# Fitting a minibinder to a Rhizobium NUDIX protein

A histidine stands out on a strand of this target, a NUDIX domain-containing protein from Rhizobium. Nearby lie a serine-aspartate loop and a glutamate-rich helix. Our starting point is a 94-residue minibinder that lays its first two helices against them.

Target sequence: MTPISVKAIGLVWHQGRLLAAEVPDGQGRVAGVRPLGGSIEFGELSEVALKREFMEELGVEIEIVGGPQVFENLYTFGGVPGHEVIFVFEVKFPLEQSMTGDHIVFHESDGTRNVARWYHPDELDRDGYPELYPKGLKSALAKLKLADPN

Starting binder: QRPSPLSRDGRARLLRRLLRELHAPRERAERASPTGDTLSRRRQLRRAQAIVRRALRRLEQNEDRGEDGSDDPSALFGLSPRERDIIFRALRRQ

Modelled complex:
Amino acid sequence: MTPISVKAIGLVWHQGRLLAAEVPDGQGRVAGVRPLGGSIEFGELSEVALKREFMEELGVEIEIVGGPQVFENLYTFGGVPGHEVIFVFEVKFPLEQSMTGDHIVFHESDGTRNVARWYHPDELDRDGYPELYPKGLKSALAKLKLADPN
Amino acid sequence: QRPSPLSRDGRARLLRRLLRELHAPRERAERASPTGDTLSRRRQLRRAQAIVRRALRRLEQNEDRGEDGSDDPSALFGLSPRERDIIFRALRRQ
């Protein structure tokens, strides 16, 4: 039986771009991108888990400024079905200068190297651009930001 | 048999290896029934992994700084004696 996992992710914006990292498709390609965060561990509240993950991955003490909004995400990775409940928070870095450059290198808990980049929403879920995971998140961004659809 | 100084890339490779070695016991602990012992082991392994991930992040970020910490043997991985003990105990108590 495949367990339901519980995740927390943080939406970080800089100059209209969202911070996200590549997600592999299980076949040696990039399936898309997802905002940073990780699993909520036993005994952790979602906000605690999110702050811990940002400190471990980026060395940043985030400020949570909105959320949570909850997503249910059903997916397949490498032929294996997955089921997630995801707490999505709006977060801010304490200083923009702490995250300079066009990308950020970090390492997963298993030692896998990953890279986070800043994506404009027009660079997501479109032909020639990566998909944003979880599915449905891009539509929720418009509601969260009260972005002008025009 | 003399030790060679580790390059920055050699240090990064060793730290990534430590993460891989911590990962399997963590997965086993997460699959085990949740008892006081297995929950304590999960926390121990998570803490050790967090220390190693932080050391890797610092190594990646400091590559442009030149000589910071390059001459200090205790700064080989940017780990204190306490942090090294936490990692060692996590690897040995599997």

All structures and binding effects here come from computation, and only experiments could confirm them. Each design is built on and compared with the current lead, the best design so far. Edits always refer to the binder.

## The histidine and the acidic helix

Design 1. What does R16->E do in the first helix?

Prediction: It is expected to strengthen binding greatly. The arginine only packs against target H107, whereas glutamate also hydrogen-bonds to it. An acid may be a better neighbour for this histidine and for target R113. Elsewhere, binder H23 gains a hydrogen bond to target S109, and binder R53 loses its salt bridge to target E53. This becomes the current lead.

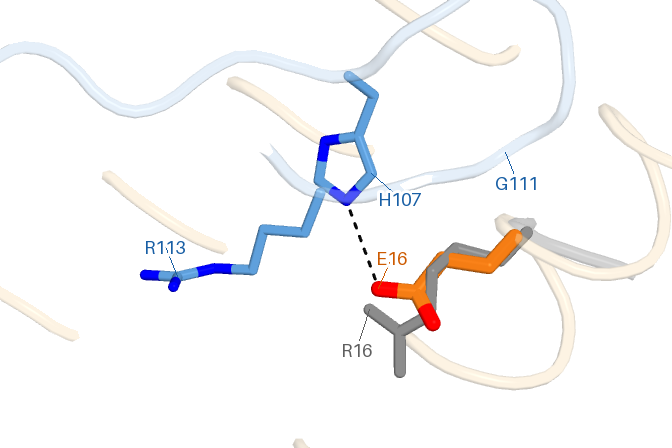
R16->E beside target H107, G111 and R113, with the old side chain gray, the new one orange and target residues blue. These views use one predicted model apiece and draw its polar contacts as dashes; only those that persist from model to model count as bonds in the text.

Design 2. How does A12->I + R57->Y fare?

Prediction: The modelled interaction gets stronger. Position 12 has no lasting target contact either way. In the second helix, tyrosine keeps the packing on target L58, a reasonable partner for a ring, but gives up the arginine's contact with target G59 and hydrogen bond to the target E56 backbone. Binder R53 regains target E53, while binder H23 leaves target S109. Neither edit can be credited alone, and both enter the current lead.

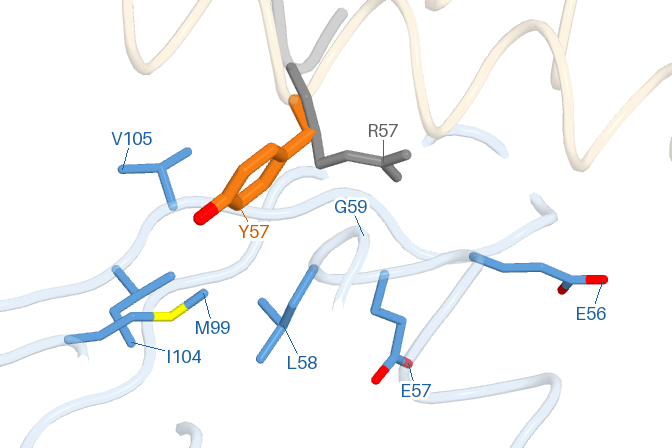
R57->Y near target E56, L58 and G59.

Design 3. What follows from H23->T + R54->F?

Prediction: The pair is expected to hurt badly. In the current lead, H23 rests on target D110 and R54 grazes target M55 and E56. The variant cannot be placed reliably on the target, so its contacts are unknown and the cause stays open.

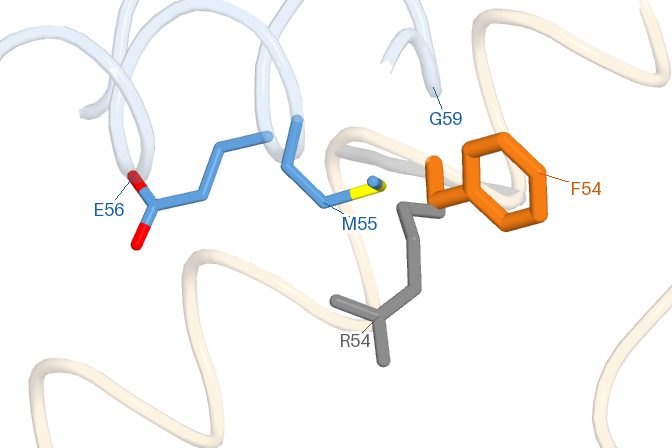
R54->F laid onto the earlier design's pose, near target M55, E56 and G59.

Design 4. What about Q61->R, further along the second helix?

Prediction: Modelled binding is about the same. Glutamine only brushes target V105, while arginine reaches target M99 and hydrogen-bonds to the target L58 backbone. Binder R46 meanwhile loses its packing on target R52. The new contacts bring no net benefit, and the current lead stays.

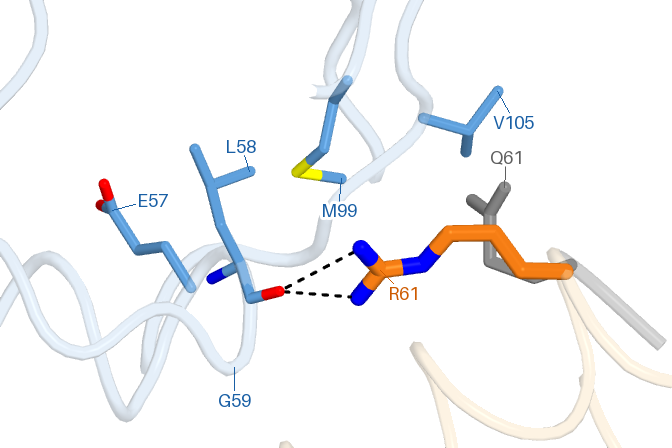
Q61->R near target L58, M99 and V105.

Design 5. What is the effect of R53->Q?

Prediction: It is predicted to weaken binding. The arginine forms salt bridges with target E53, E56 and E57. Glutamine keeps the hydrogen bond to the target H107 backbone and some packing, but has no charge to offer this acidic cluster. That probably explains a loss that new contacts elsewhere do not repair.

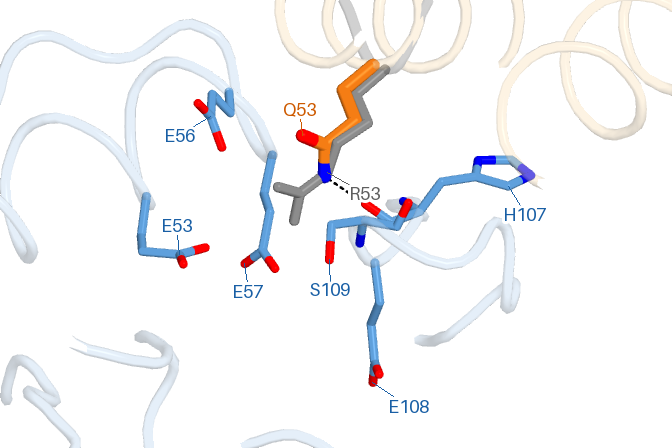
R53->Q facing target E53, E56 and E57.

Design 6. How does R20->Y + P34->D + Y57->A compare?

Prediction: The modelled interaction gets much weaker. Position 20 skims target D110 with either residue, and alanine at 57 still touches target L58, though with a far smaller side chain. Aspartate in the binder's loop loses the proline's packing on target F42, which binder L39 also leaves. The salt bridge from binder E60 to target R113 goes too. Reduced nonpolar packing may contribute, but no edit is isolated.

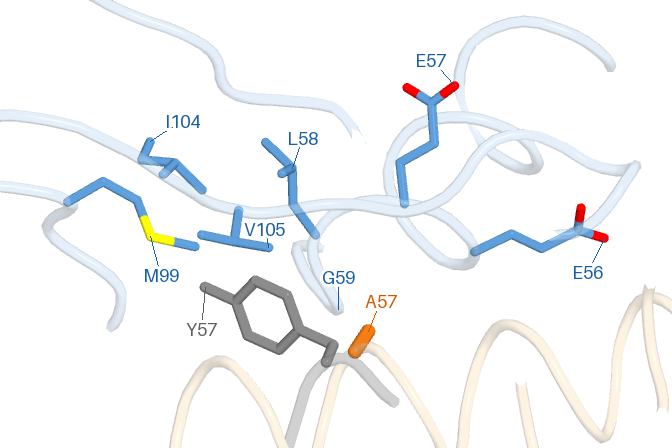
Y57->A near target L58, G59 and I104.

## The serine-aspartate loop and its neighbours

Design 7. What happens with L19->M + Q61->L?

Prediction: These edits are predicted to impair binding severely. Leucine at 19, in the first helix, packs on target G111; methionine keeps that contact and adds target S109. Position 61 loses its faint touch on target V105. The contacts do not account for so large a drop.

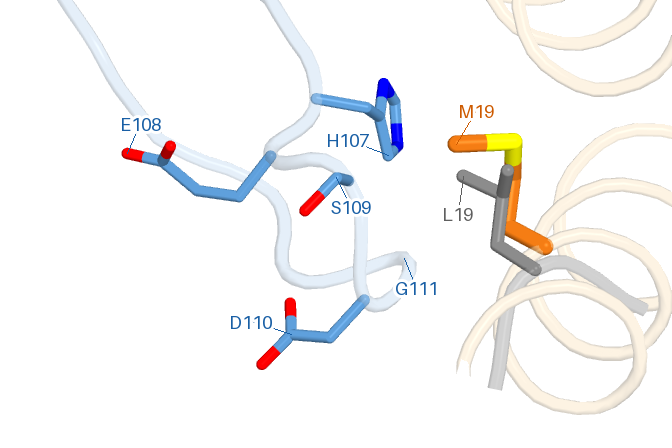
L19->M beside target S109, D110 and G111.

Design 8. And L19->A alone?

Prediction: It is expected to diminish binding sharply. Alanine only grazes target S109, D110 and G111, and binder R46 loses its salt bridge to target E44. Glycine has no side chain, so the binder probably must supply the bulk to pack here. The methionine variant hints that shape matters as well, though it carries a second edit.

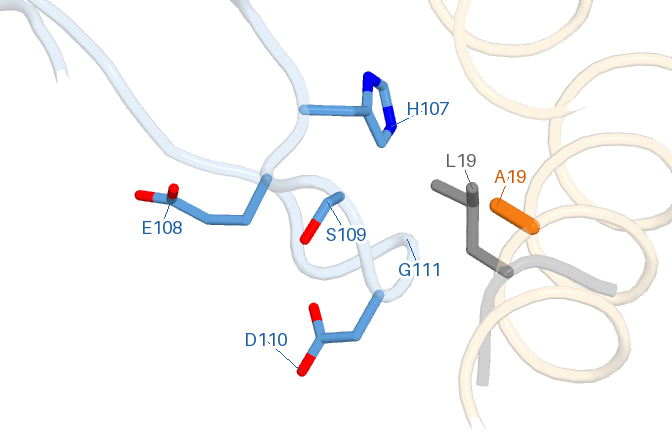
L19->A beside target S109, D110 and G111.

## The histidine's strand and the nearby arginine

Design 9. What does Q49->K + E60->D do in the second helix?

Prediction: Modelled binding weakens greatly. Lysine keeps the glutamine's hydrogen bond to the target S109 backbone and adds packing there. The shorter aspartate retains target V105 and the salt bridge to target R113, but swaps packing on target H107 for a hydrogen bond. With so much preserved, the contacts offer no clear explanation.

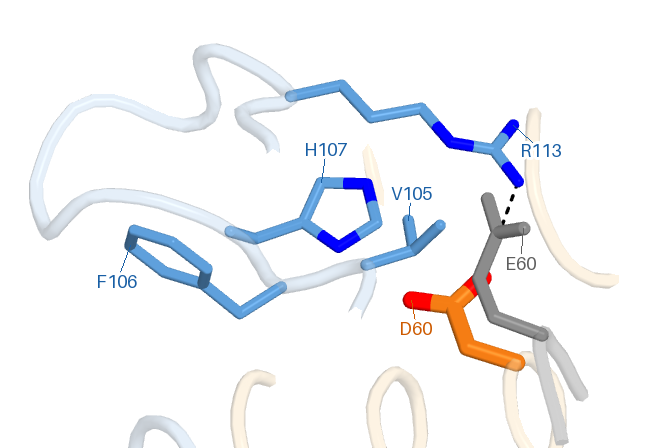
E60->D near target V105, H107 and R113.

Design 10. How does E60->Q fare?

Prediction: It is expected to hurt a great deal. Glutamine is close to glutamate in size, yet keeps only the packing on target V105, losing both target H107 and the salt bridge to target R113. This single edit suggests that negative charge matters here, although the aspartate design shows that keeping it is no guarantee.

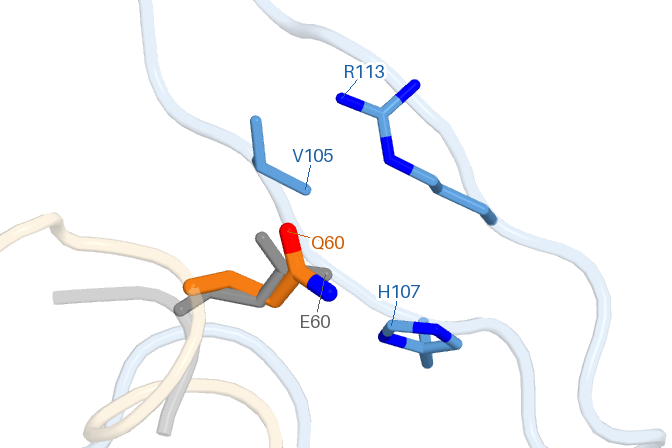
E60->Q near target V105, H107 and R113.

Design 11. What comes of R20->H + P34->W + E60->Y?

Prediction: The combination is predicted to weaken binding greatly. Position 20 still grazes target D110, and tryptophan packs on target F42 as proline does. Tyrosine lies against target V105, H107 and R113, but replaces the salt bridge to R113 with a hydrogen bond. The missing charge is a plausible cause, though the other edits may contribute.

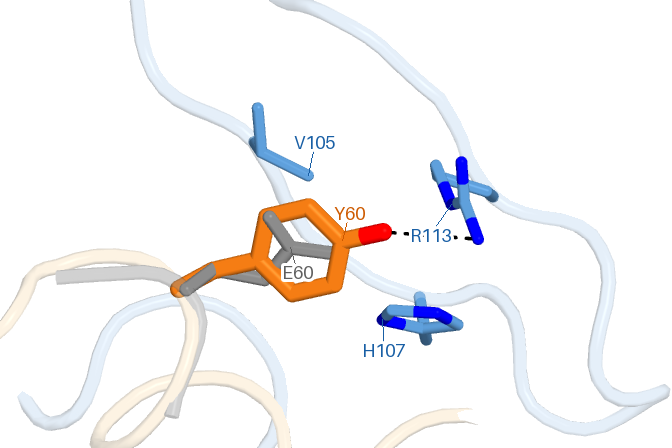
E60->Y near target V105, H107 and R113.

## Along the binder's helices

Design 12. What about D9->E + P25->E + E30->K, all in the first helix?

Prediction: Together they are predicted to boost binding. Positions 9 and 25 make no persistent target contact before or after. Glutamate at 30 sits close to target E41, a like charge, whereas lysine just brushes it. Binder L19 also gains packing on target S109. Relieved repulsion may help, as may removing a proline from a helix, but the effects cannot be separated. All these edits join the current lead.

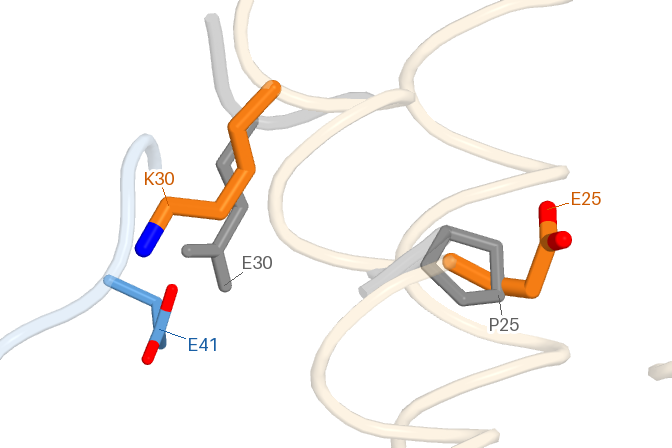
E30->K and P25->E, shown with target E41.

Design 13. How does R53->G + L56->K compare?

Prediction: It is expected to impair binding severely. The edits remove the arginine that serves the target's acidic cluster and the leucine that packs on target H107. No trustworthy bound arrangement emerges. Lost salt bridges, lost packing and glycine's tendency to loosen helices are all possible causes.

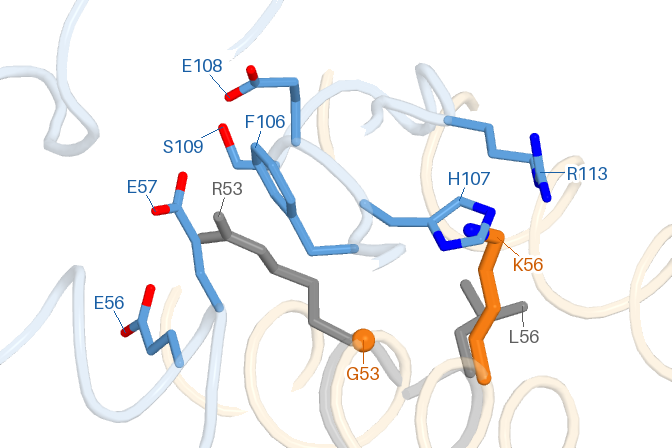
R53->G and L56->K laid onto the earlier design's pose, near target E56, E57 and H107.

Design 14. What is the effect of R17->A + Q61->R?

Prediction: The modelled interaction is essentially unchanged. Position 17 has no stable target contact with either residue. Arginine at 61 loses the glutamine's light touch on target V105 and this time finds no regular partner, so its earlier contacts look incidental. Neither edit is kept.

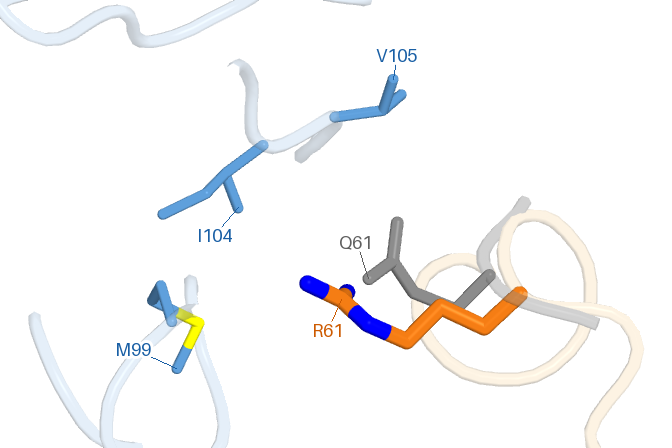
Q61->R near target M99, I104 and V105.

Design 15. What follows from R13->Q + Q49->K + E60->L?

Prediction: The set is predicted to diminish binding. Position 13 stays out of steady contact, while lysine keeps the backbone hydrogen bond to target S109 and also bonds to its side chain. Leucine packs on target V105 and H107 but cannot form the salt bridge to target R113. Binder E9 and E16 pair with R113 instead, perhaps cushioning the loss.

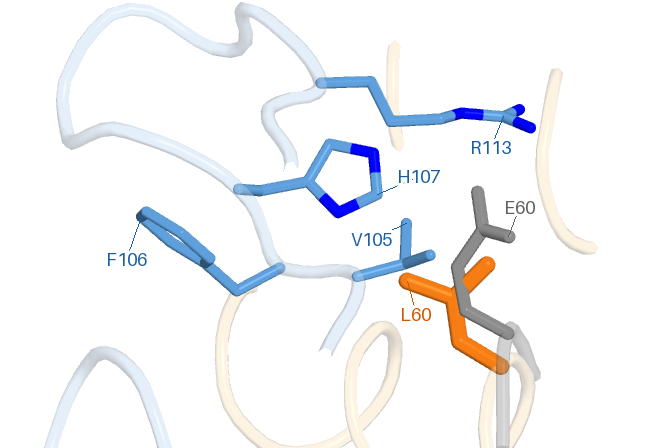
E60->L near target V105, H107 and R113.

Design 16. How does R20->D + R53->F fare?

Prediction: The modelled interaction gets far weaker. Phenylalanine preserves packing on target E56, E108 and S109, but loses the arginine's salt bridges and its hydrogen bond to the target H107 backbone. Binder L19 and Q49 also lose contacts with target S109. Bulk apparently cannot replace charge, though aspartate at 20, grazing the like-charged target D110, may share the blame.

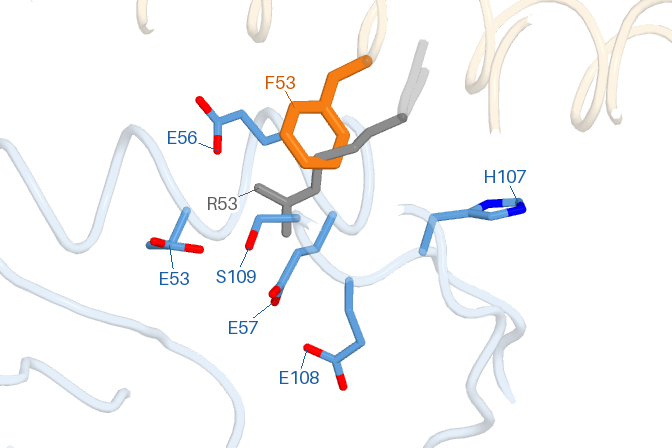
R53->F facing target E53, E56 and E57.

Design 17. What does P81->E do in the third helix?

Prediction: Binding is expected to stay about the same. Neither residue makes a sustained target contact, which fits the lack of effect. The current lead stays.

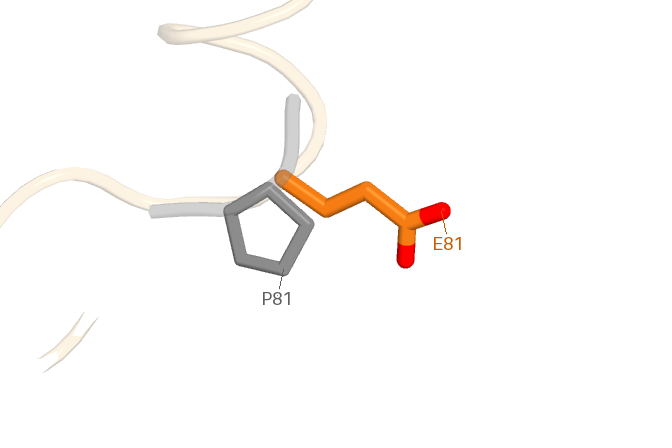
P81->E, with no target residue close enough to be drawn.

## The whole interface

Design 12 is the best overall, carrying D9->E + A12->I + R16->E + P25->E + E30->K + R57->Y. Its interface is modelled with confidence, and it is predicted to bind much more strongly than the starting binder.

Its sequence: QRPSPLSREGRIRLLERLLRELHAERERAKRASPTGDTLSRRRQLRRAQAIVRRALYRLEQNEDRGEDGSDDPSALFGLSPRERDIIFRALRRQ

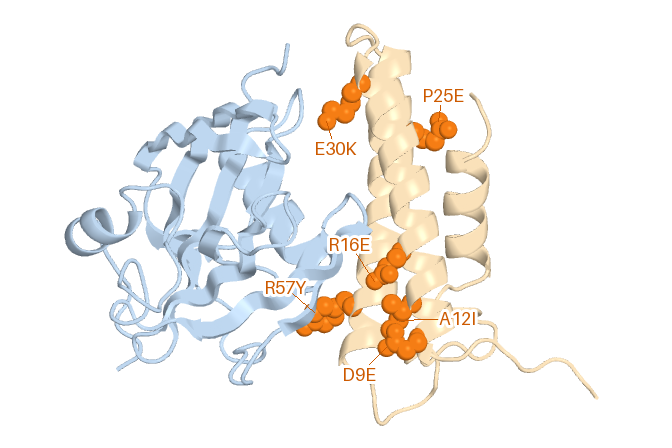
The whole complex, with the target pale blue, the binder pale orange and side chains that differ from the start as orange spheres.

The predictions favor matching charges across the site. Binder position 53 needs arginine for target E53, E56 and E57. Glutamate suits position 16, beside target H107, and position 60, which packs on target V105 and H107 while pairing with target R113. Leucine at 19 supplies packing against target G111.

Other contacts are worth keeping, on less direct evidence: binder L56 on target H107, Y57 on target L58, P34 and L39 on target F42, H23 on target D110, and Q49 on the target S109 backbone. Binder R26 and R46 pair with target E41 and E44.

The predictions argue against neutral residues at 53 or 60, shrinking 19 and, more tentatively, an acid at 30 beside target E41. They show little to gain from arginine at 61 or glutamate at 81.